Client: The target is proteasome assembly chaperone 3 from Unionidae, possibly just one domain of it, and the design is a 90-residue minibinder.

Target sequence: MAAPKDLCDLSPSSFPVKNNRIAVEVNSHKTELVCCKFEDRIFCIVTQYQKLGMLVDVTRENVLEETDTATPSYSTRVLLGKDEPMTHVLAKTLVSKLDVHKPIILAMALKDTAPSSVKKLAEYLTQLVST

Starting design: SKSYMLKFNMKNGKVYPFLDKNGSLKLIIELPDGTFIYLSKNGEKPKKISKSKLKKILPDEDEEEIDELYKELENESEEEVEKIVKEYFQ

Predicted starting complex, target first:
């Protein structure tokens, strides 16, 4: 190998897992979003200052599928980072519009946590996951 | 069977998502102090790995060495991982 493994990083086109990346600006905050779709779960990054931030495990609760009003609900668990109520609210909001049954590993590092901003980011994340 | 690994450089660490031979996500997270955290299964809490074991999987290893490292990690305490995480993100 002519270069170190990390410098010869697999490009998105050569990596066997479908992955997409976009950069957007919401309320003057540049935000990078990444989605990697693995067989068993989806790995997402949403970052506004190039930090890993908080790592949250998000799983869809299936117990409600047995009712006429089966509405998706999500269970969240902080894997890395400060486990506060706001952490769970932000994670659930970001994934709120996803229509996936796989668990999600979400890395989020937000400076702008206004509800309208987070909902806009959720829309971008949903578009990215759907691609 | 070779696996592929992505690397994301963050200001507070590095994230290495990679694909095992079964097509499953594995994550290695490098913290600023050189501690490595390994995540391999749905819902399973991250586990600390030694730096020497990580060197086996990054520069020279295939998926079989990563799986062997995971078996060794099963002996790490979940409480030790959570303590490390809290120290970094408080």
């Amino acid at each position: 190998m002519a270069a170190p493994k990390d410098l010869c990083d697999l490009s998105p086109s050569s990596f066997p897992v479908k992955n997409n990346r976009i950069a957007v600006e919401v309320n003057s905050h540049k935000t990078e979003l990444v989605c990697c779709k693995f067989e068993d779960r989806i790995f997402c990054i949403v970052t506004q200052y190039q930090k890993l931030g908080m790592l949250v495990d998000v799983t869809r609760e299936n117990v409600l599928e047995e009712t006429d009003t089966a509405t998706p609900s999500y269970s969240t668990r902080v894997l890395l980072g400060k486990d506060e109520p706001m952490t769970h609210v932000l994670a659930k909001t970001l994934v709120s519009k996803l229509d996936v049954h796989k668990p999600i590993i979400l890395a989020m590092a937000l400076k702008d946590t206004a509800p309208s901003s987070v909902k806009k980011l959720a829309e971008y994340l949903t578009q990215l996951v759907s691609t | 069977s070779k696996s592929y690994m992505l690397k994301f450089n963050m200001k507070n660490g590095k994230v290495y998502p990679f694909l095992d031979k079964n097509g499953s996500l594995k994550l290695i997270i490098e913290l600023p102090d050189g501690t490595f955290i390994y995540l391999s299964k749905n819902g399973e809490k991250p586990k600390k790995i030694s730096k020497s074991k990580l060197k086996k999987i990054l520069p020279d290893e295939d998926e079989e060495e990563i799986d062997e490292l995971y078996k060794e990690l099963e002996n790490e305490s979940e409480e030790e991982v959570e303590k490390i995480v809290k120290e970094y993100f408080q």

How does the binder sit?

Consultant: Every structure and binding outcome here is predicted by computation, not measured. The binder's first strand lays Y4 and L6 against the target's loop around F15, F8 against target V34, F43 and I45, and M10 against target I45 and Q50 to L52. The next two strands cover target F38 and F43, while binder P46, V85 and F89 reach the target's L79 to G81 stretch.

Client: What do the binder swaps M10F, F18I and P59K do?

Consultant: Predicted affinity rises sharply, and this variant becomes the current lead. On the first strand, F10 keeps methionine's contacts and adds target L7 and T47, plausibly because a broad ring covers more of that surface. Binder position 18 only grazes target F38 either way, and 59 has no lasting contact. Since the swaps come together, none can claim the gain.

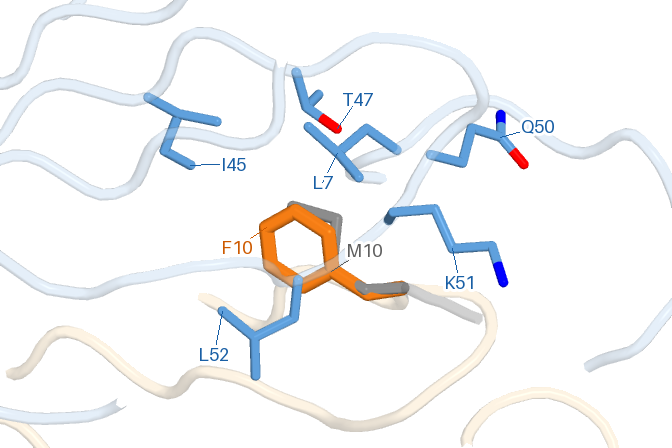
M10F among target L7, I45, T47 and Q50 to L52, with the old side chain gray, the new orange and target residues blue. Each close-up shows one of several predicted models, with close polar atoms joined by dashes; only those that persist from model to model count as bonds in the text.

Client: And L6E with P46A?

Consultant: Predicted affinity falls steeply. On the first strand, E6 gives up leucine's contact with target L10, keeps target F15 and hydrogen-bonds to target N19. In a binder loop, A46 loses proline's contact with target L79. Reduced nonpolar contact may be the cost, but either swap could be responsible.

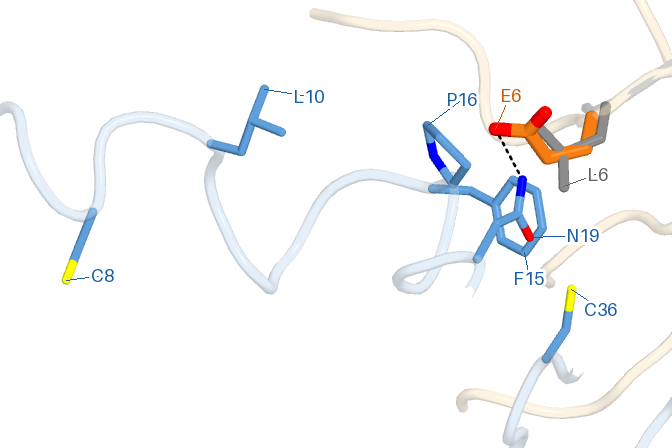
L6E beside target L10, F15, P16 and N19.

Client: What about N9S and E87Q?

Consultant: Predicted affinity holds about level, so the current lead stays. Binder position 9 loses a backbone hydrogen bond to target L7, which suggests that bond is dispensable. Position 87, on the third helix, has no stable target contact in either form.

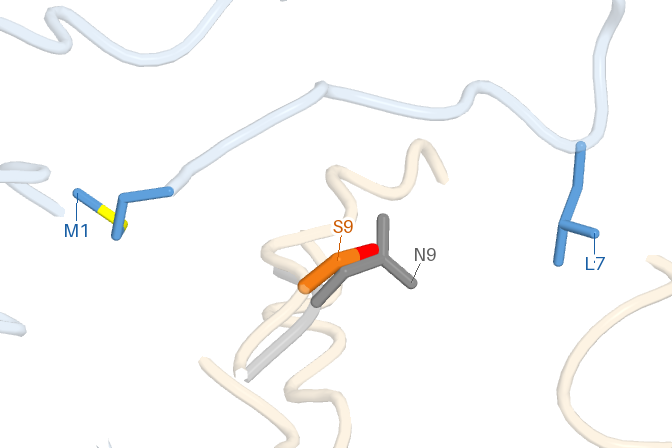
N9S with target M1 and L7.

Client: How does F10Y with I29L fare?

Consultant: There is a large fall in predicted affinity, and no reliable binding pose emerges. Tyrosine adds a hydroxyl to the ring lying against target I45 and L52, where it might lack room or a partner. Leucine changes the branching of a third-strand residue that skims target L52, L55 and L80. Both explanations remain guesses.

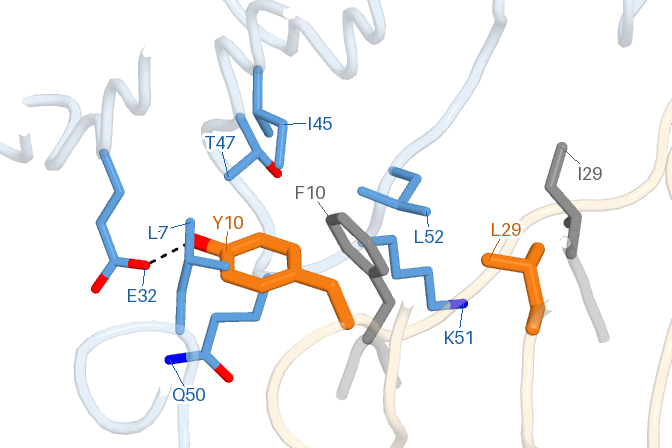
F10Y and I29L, with target I45, T47 and Q50 to L52.

Client: Suppose we take L31Q, P46R and K83F.

Consultant: Predicted affinity falls, and the pose shifts. Binder Q31 gains a hydrogen bond to the backbone of target L79, but R46 loses proline's contact with that residue, and position 83 stays out of contact. Binder Y4 also leaves target F15 and P16. The new bond apparently cannot offset the lost packing.

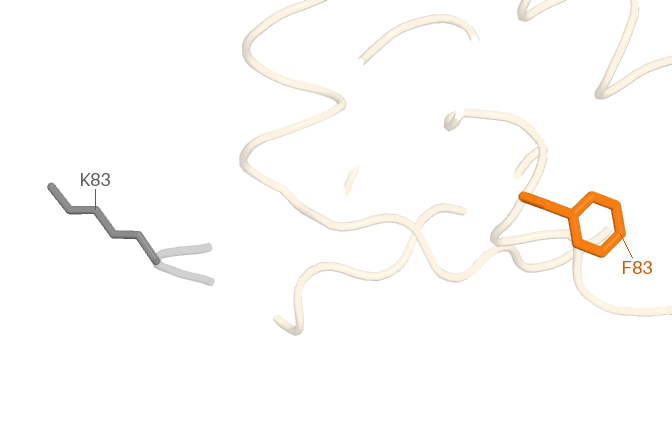
K83F, with the old binder overlaid on the new pose and no target residue near enough to draw.

Client: What comes of V15D, N22L and E80M?

Consultant: Predicted affinity falls a long way, leaving no trustworthy pose. Binder V15, on the second strand, rests against target F43 and L52, and burying a charge there should be costly. That makes V15D the likeliest cause, since binder N22 only brushes target E39 and E80 has no persistent contact.

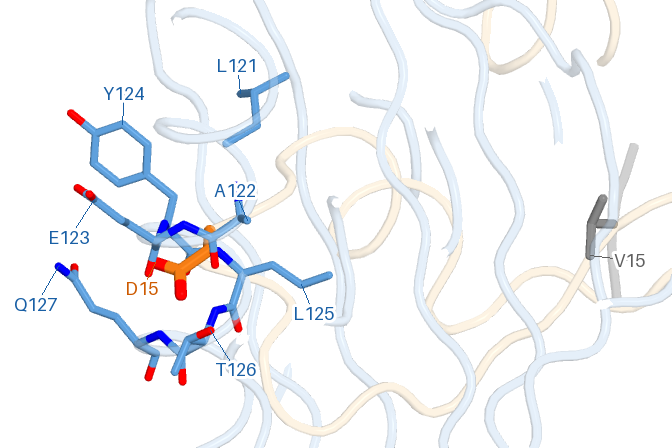
V15D, with the variant overlaid on the earlier pose and target L121 to Q127 drawn.

Client: And L19Q, N22D, I37F and K86E together?

Consultant: Predicted affinity rises, making this the current lead. On the fourth strand, F37 reaches target L80, which isoleucine did not, so a larger nonpolar side chain may help. Binder Q19 keeps target V17 and F38 but releases F15 and P16. Binder D22 still just grazes target E39, and 86 remains out of contact. Elsewhere, binder F8 gains target C36. The credit cannot be divided.

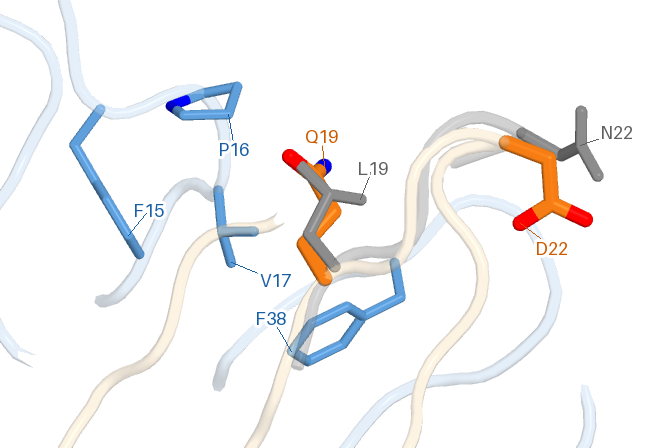
L19Q and N22D, with target F15, P16, V17 and F38.

Client: What happens with L25I and F37Y?

Consultant: Predicted affinity falls heavily, and the binder adopts a different pose. Its L25, on the third strand, lay against target F38 and R41, with backbone hydrogen bonds to target D40 and R41. I25 ends up by target R21, Q50 and K51, while binder position 37 moves from target L80 to F15. Altered branching or the added hydroxyl may spoil the original fit.

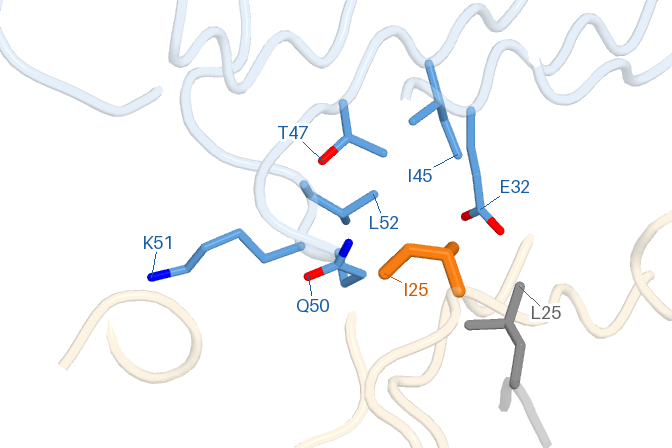
L25I near target I45, Q50 and K51, with the old binder overlaid on the new pose.

Client: How about N12V, Y16V, F36I and F89I?

Consultant: This variant's predicted affinity falls. In the binder's first hairpin loop, V12 touches target K51 but loses asparagine's hydrogen bond to the target L52 backbone, which a valine side chain cannot make. At the binder's tail, F89 covered target L52, G53, L80 and G81, whereas I89 only skims G81. Positions 16 and 36 have no regular contact. Either loss could matter.

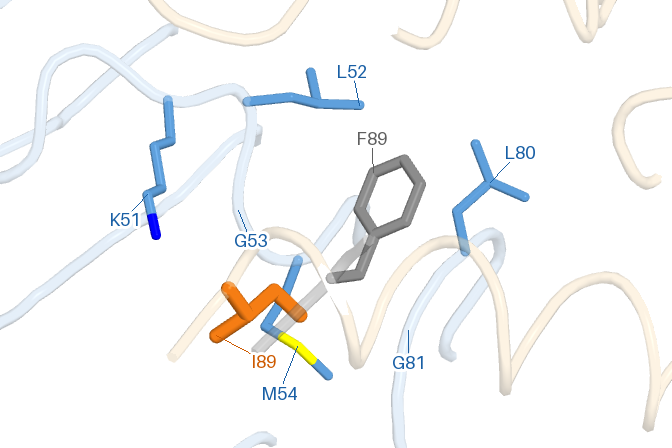
F89I with target L52, G53, L80 and G81.

Client: And F10M with F36V?

Consultant: Predicted affinity is essentially unchanged, and the current lead stands. Binder M10 loses target T47 but keeps I45 and Q50 to L52, while 36 stays out of contact. Methionine seems to serve about as well here, which cautions against crediting the earlier gain to phenylalanine alone.

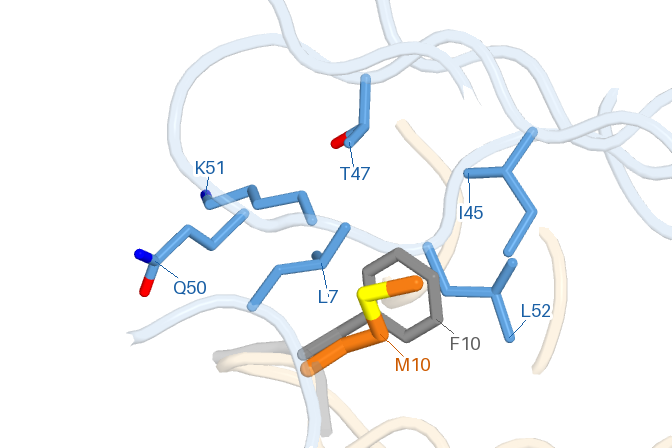
F10M among target L7, I45, T47 and Q50 to L52.

Client: What do F10N, K45W and K51V give?

Consultant: A steep fall in predicted affinity, with no dependable pose. Asparagine is small and polar, so it probably cannot cover target I45 and L52 as phenylalanine or methionine does. Binder K45 only brushes target R77 to L79 and binder K51 has no lasting contact, though their swaps may contribute.

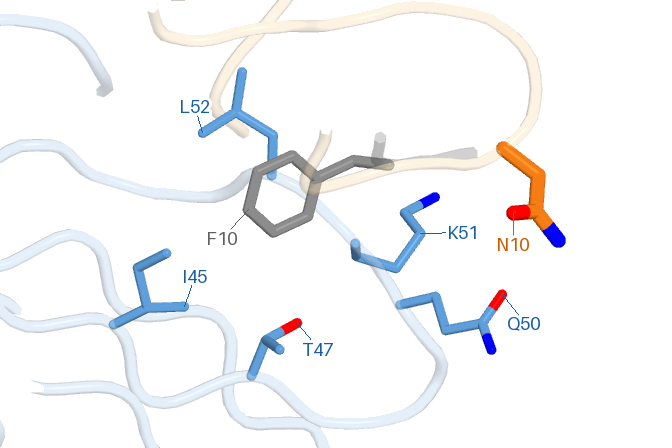
F10N with target I45, T47 and Q50 to L52, the variant overlaid on the earlier pose.

Client: What about F10M with Q19L and E44G?

Consultant: Predicted affinity falls sharply as the binder settles into another pose. Its M10 now meets target F38 and R41, its L19 meets target K51, and G44 loses glutamate's faint contact with target R77 and L79. Both M10 and L19 suited the original pose before, so a loop loosened by glycine is one suspect, but the contacts do not settle it.

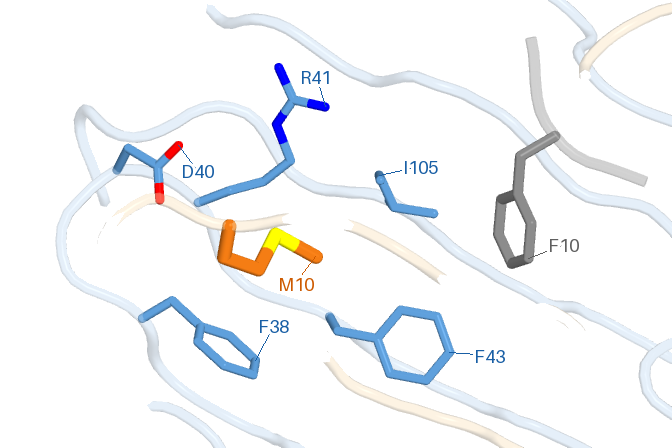
F10M near target F38, R41 and F43, with the old binder overlaid on the new pose.

Client: And L6E paired with F89I?

Consultant: Predicted affinity rises, and the current lead takes both swaps. Binder position 6 moves from target N19 to V17, and I89 keeps target L52 and G53 while releasing L80 and G81. Elsewhere, binder K7 forms a salt bridge with target D6, and binder Y4 and K55 gain target S13 and L10. Those additions may explain it. Each swap appeared earlier in a variant that did worse, so context evidently matters.

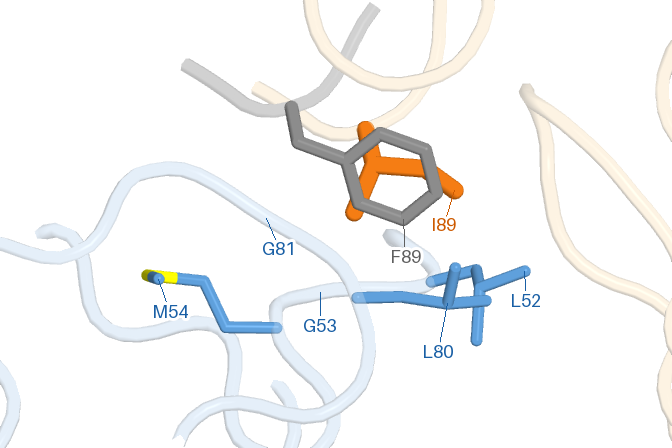
F89I beside target L52, G53, L80 and G81.

Client: How do S3T, G13I and S24R turn out?

Consultant: Here predicted affinity falls. Binder T3 still only grazes the target loop around P12, I13 gains firmer contact with target L52, and R24 touches target D40 as serine did. However, binder K7 loses its salt bridge to target D6 and its contact with target C8, and binder Y4 leaves target S13. These losses may outweigh the gain.

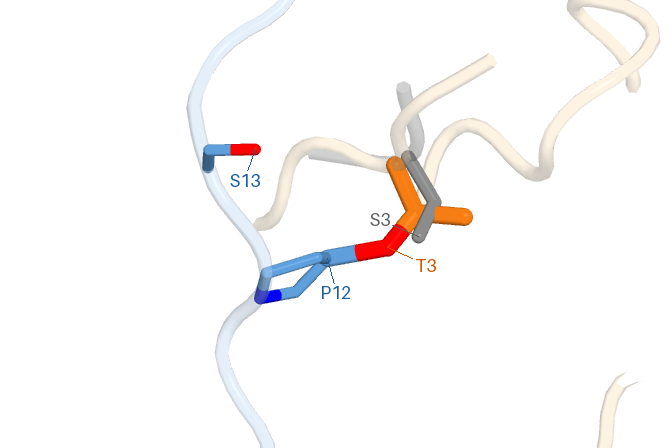
S3T with target P12 and S13.

Client: What of P17V, L27I, I29A and F36Y?

Consultant: The fall in predicted affinity is large, and no convincing pose remains. All these binder strand positions touch nonpolar target residues in the current lead: P17 meets F43, L27 meets F43 and L55, I29 meets L80, and F36 meets L7. Reshaping them together probably disrupts the fit.

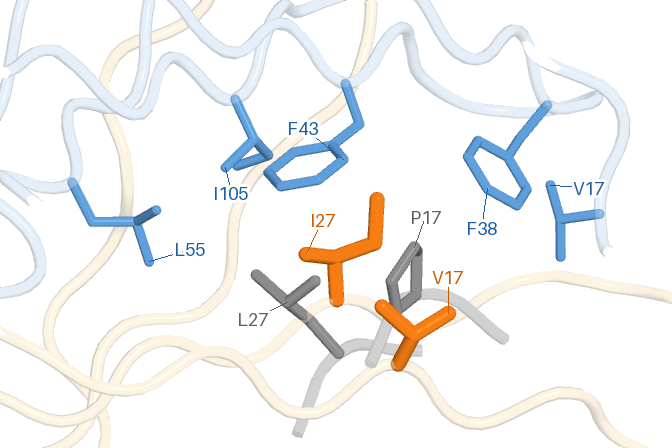
P17V and L27I with target F38, F43 and L55, the variant overlaid on the earlier pose.

Client: And Y4E, L58F and K59I?

Consultant: Predicted affinity falls. Binder Y4 lay against target S13 and F15, whereas E4 merely skims target P16. On the first helix, F58 firms up contact with target L10 and I59 loses it. The salt bridge to target D6 also disappears, so a loosened first strand is a plausible cause.

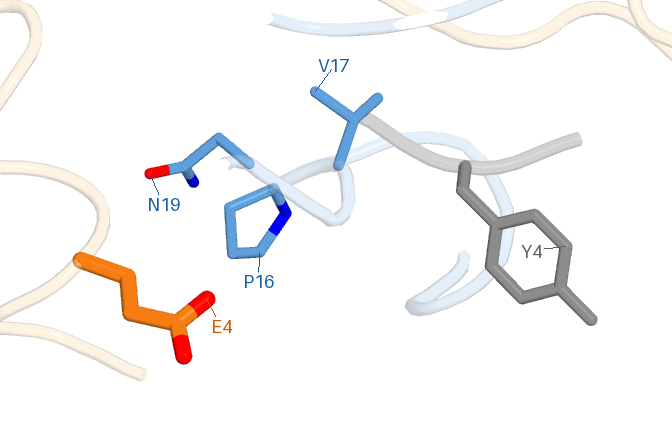
Y4E near target P16, V17 and N19, with the old binder overlaid on the new pose.

Client: Which design comes out best?

Consultant: The current lead, carrying L6E, M10F, F18I, L19Q, N22D, I37F, P59K, K86E and F89I. Its predicted affinity is far above the start's, and its interface is modelled with confidence.

Final design: SKSYMEKFNFKNGKVYPIQDKDGSLKLIIELPDGTFFYLSKNGEKPKKISKSKLKKILKDEDEEEIDELYKELENESEEEVEKIVEEYIQ

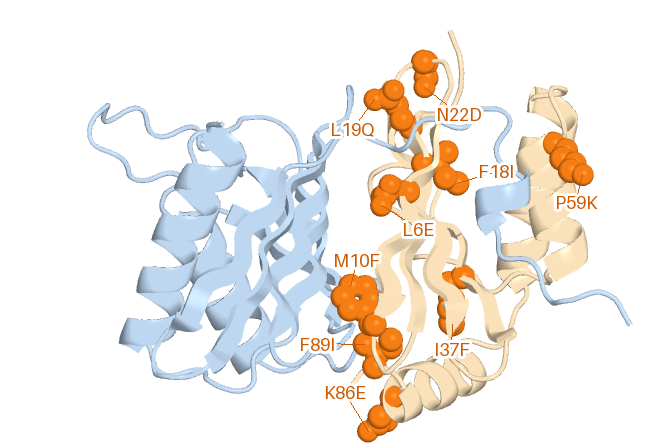
The final complex, with the target pale blue, the binder pale orange and changed side chains as orange spheres.

Client: So what does this target want from a binder?

Consultant: The predictions favor broad nonpolar coverage, though no swap is tested alone. That means phenylalanine or methionine at binder 10 against target I45 and L52, and binder F8 over target V34 and C36. Binder V15, P17 and L27 cover target F43, L25 meets target F38, and I29, F37 and P46 meet target L79 and L80.

Around the edge, they favor an aromatic at binder 4 by target F15, binder K7 paired with target D6, and binder N12 bonded to the target L52 backbone. Binder positions 6, 19 and 89 accept different side chains, depending on context.

They argue against asparagine or tyrosine at binder 10, a charge at 15, replacing P46, reshaping the third strand's nonpolar residues, and adding contacts at the expense of the first strand's hold.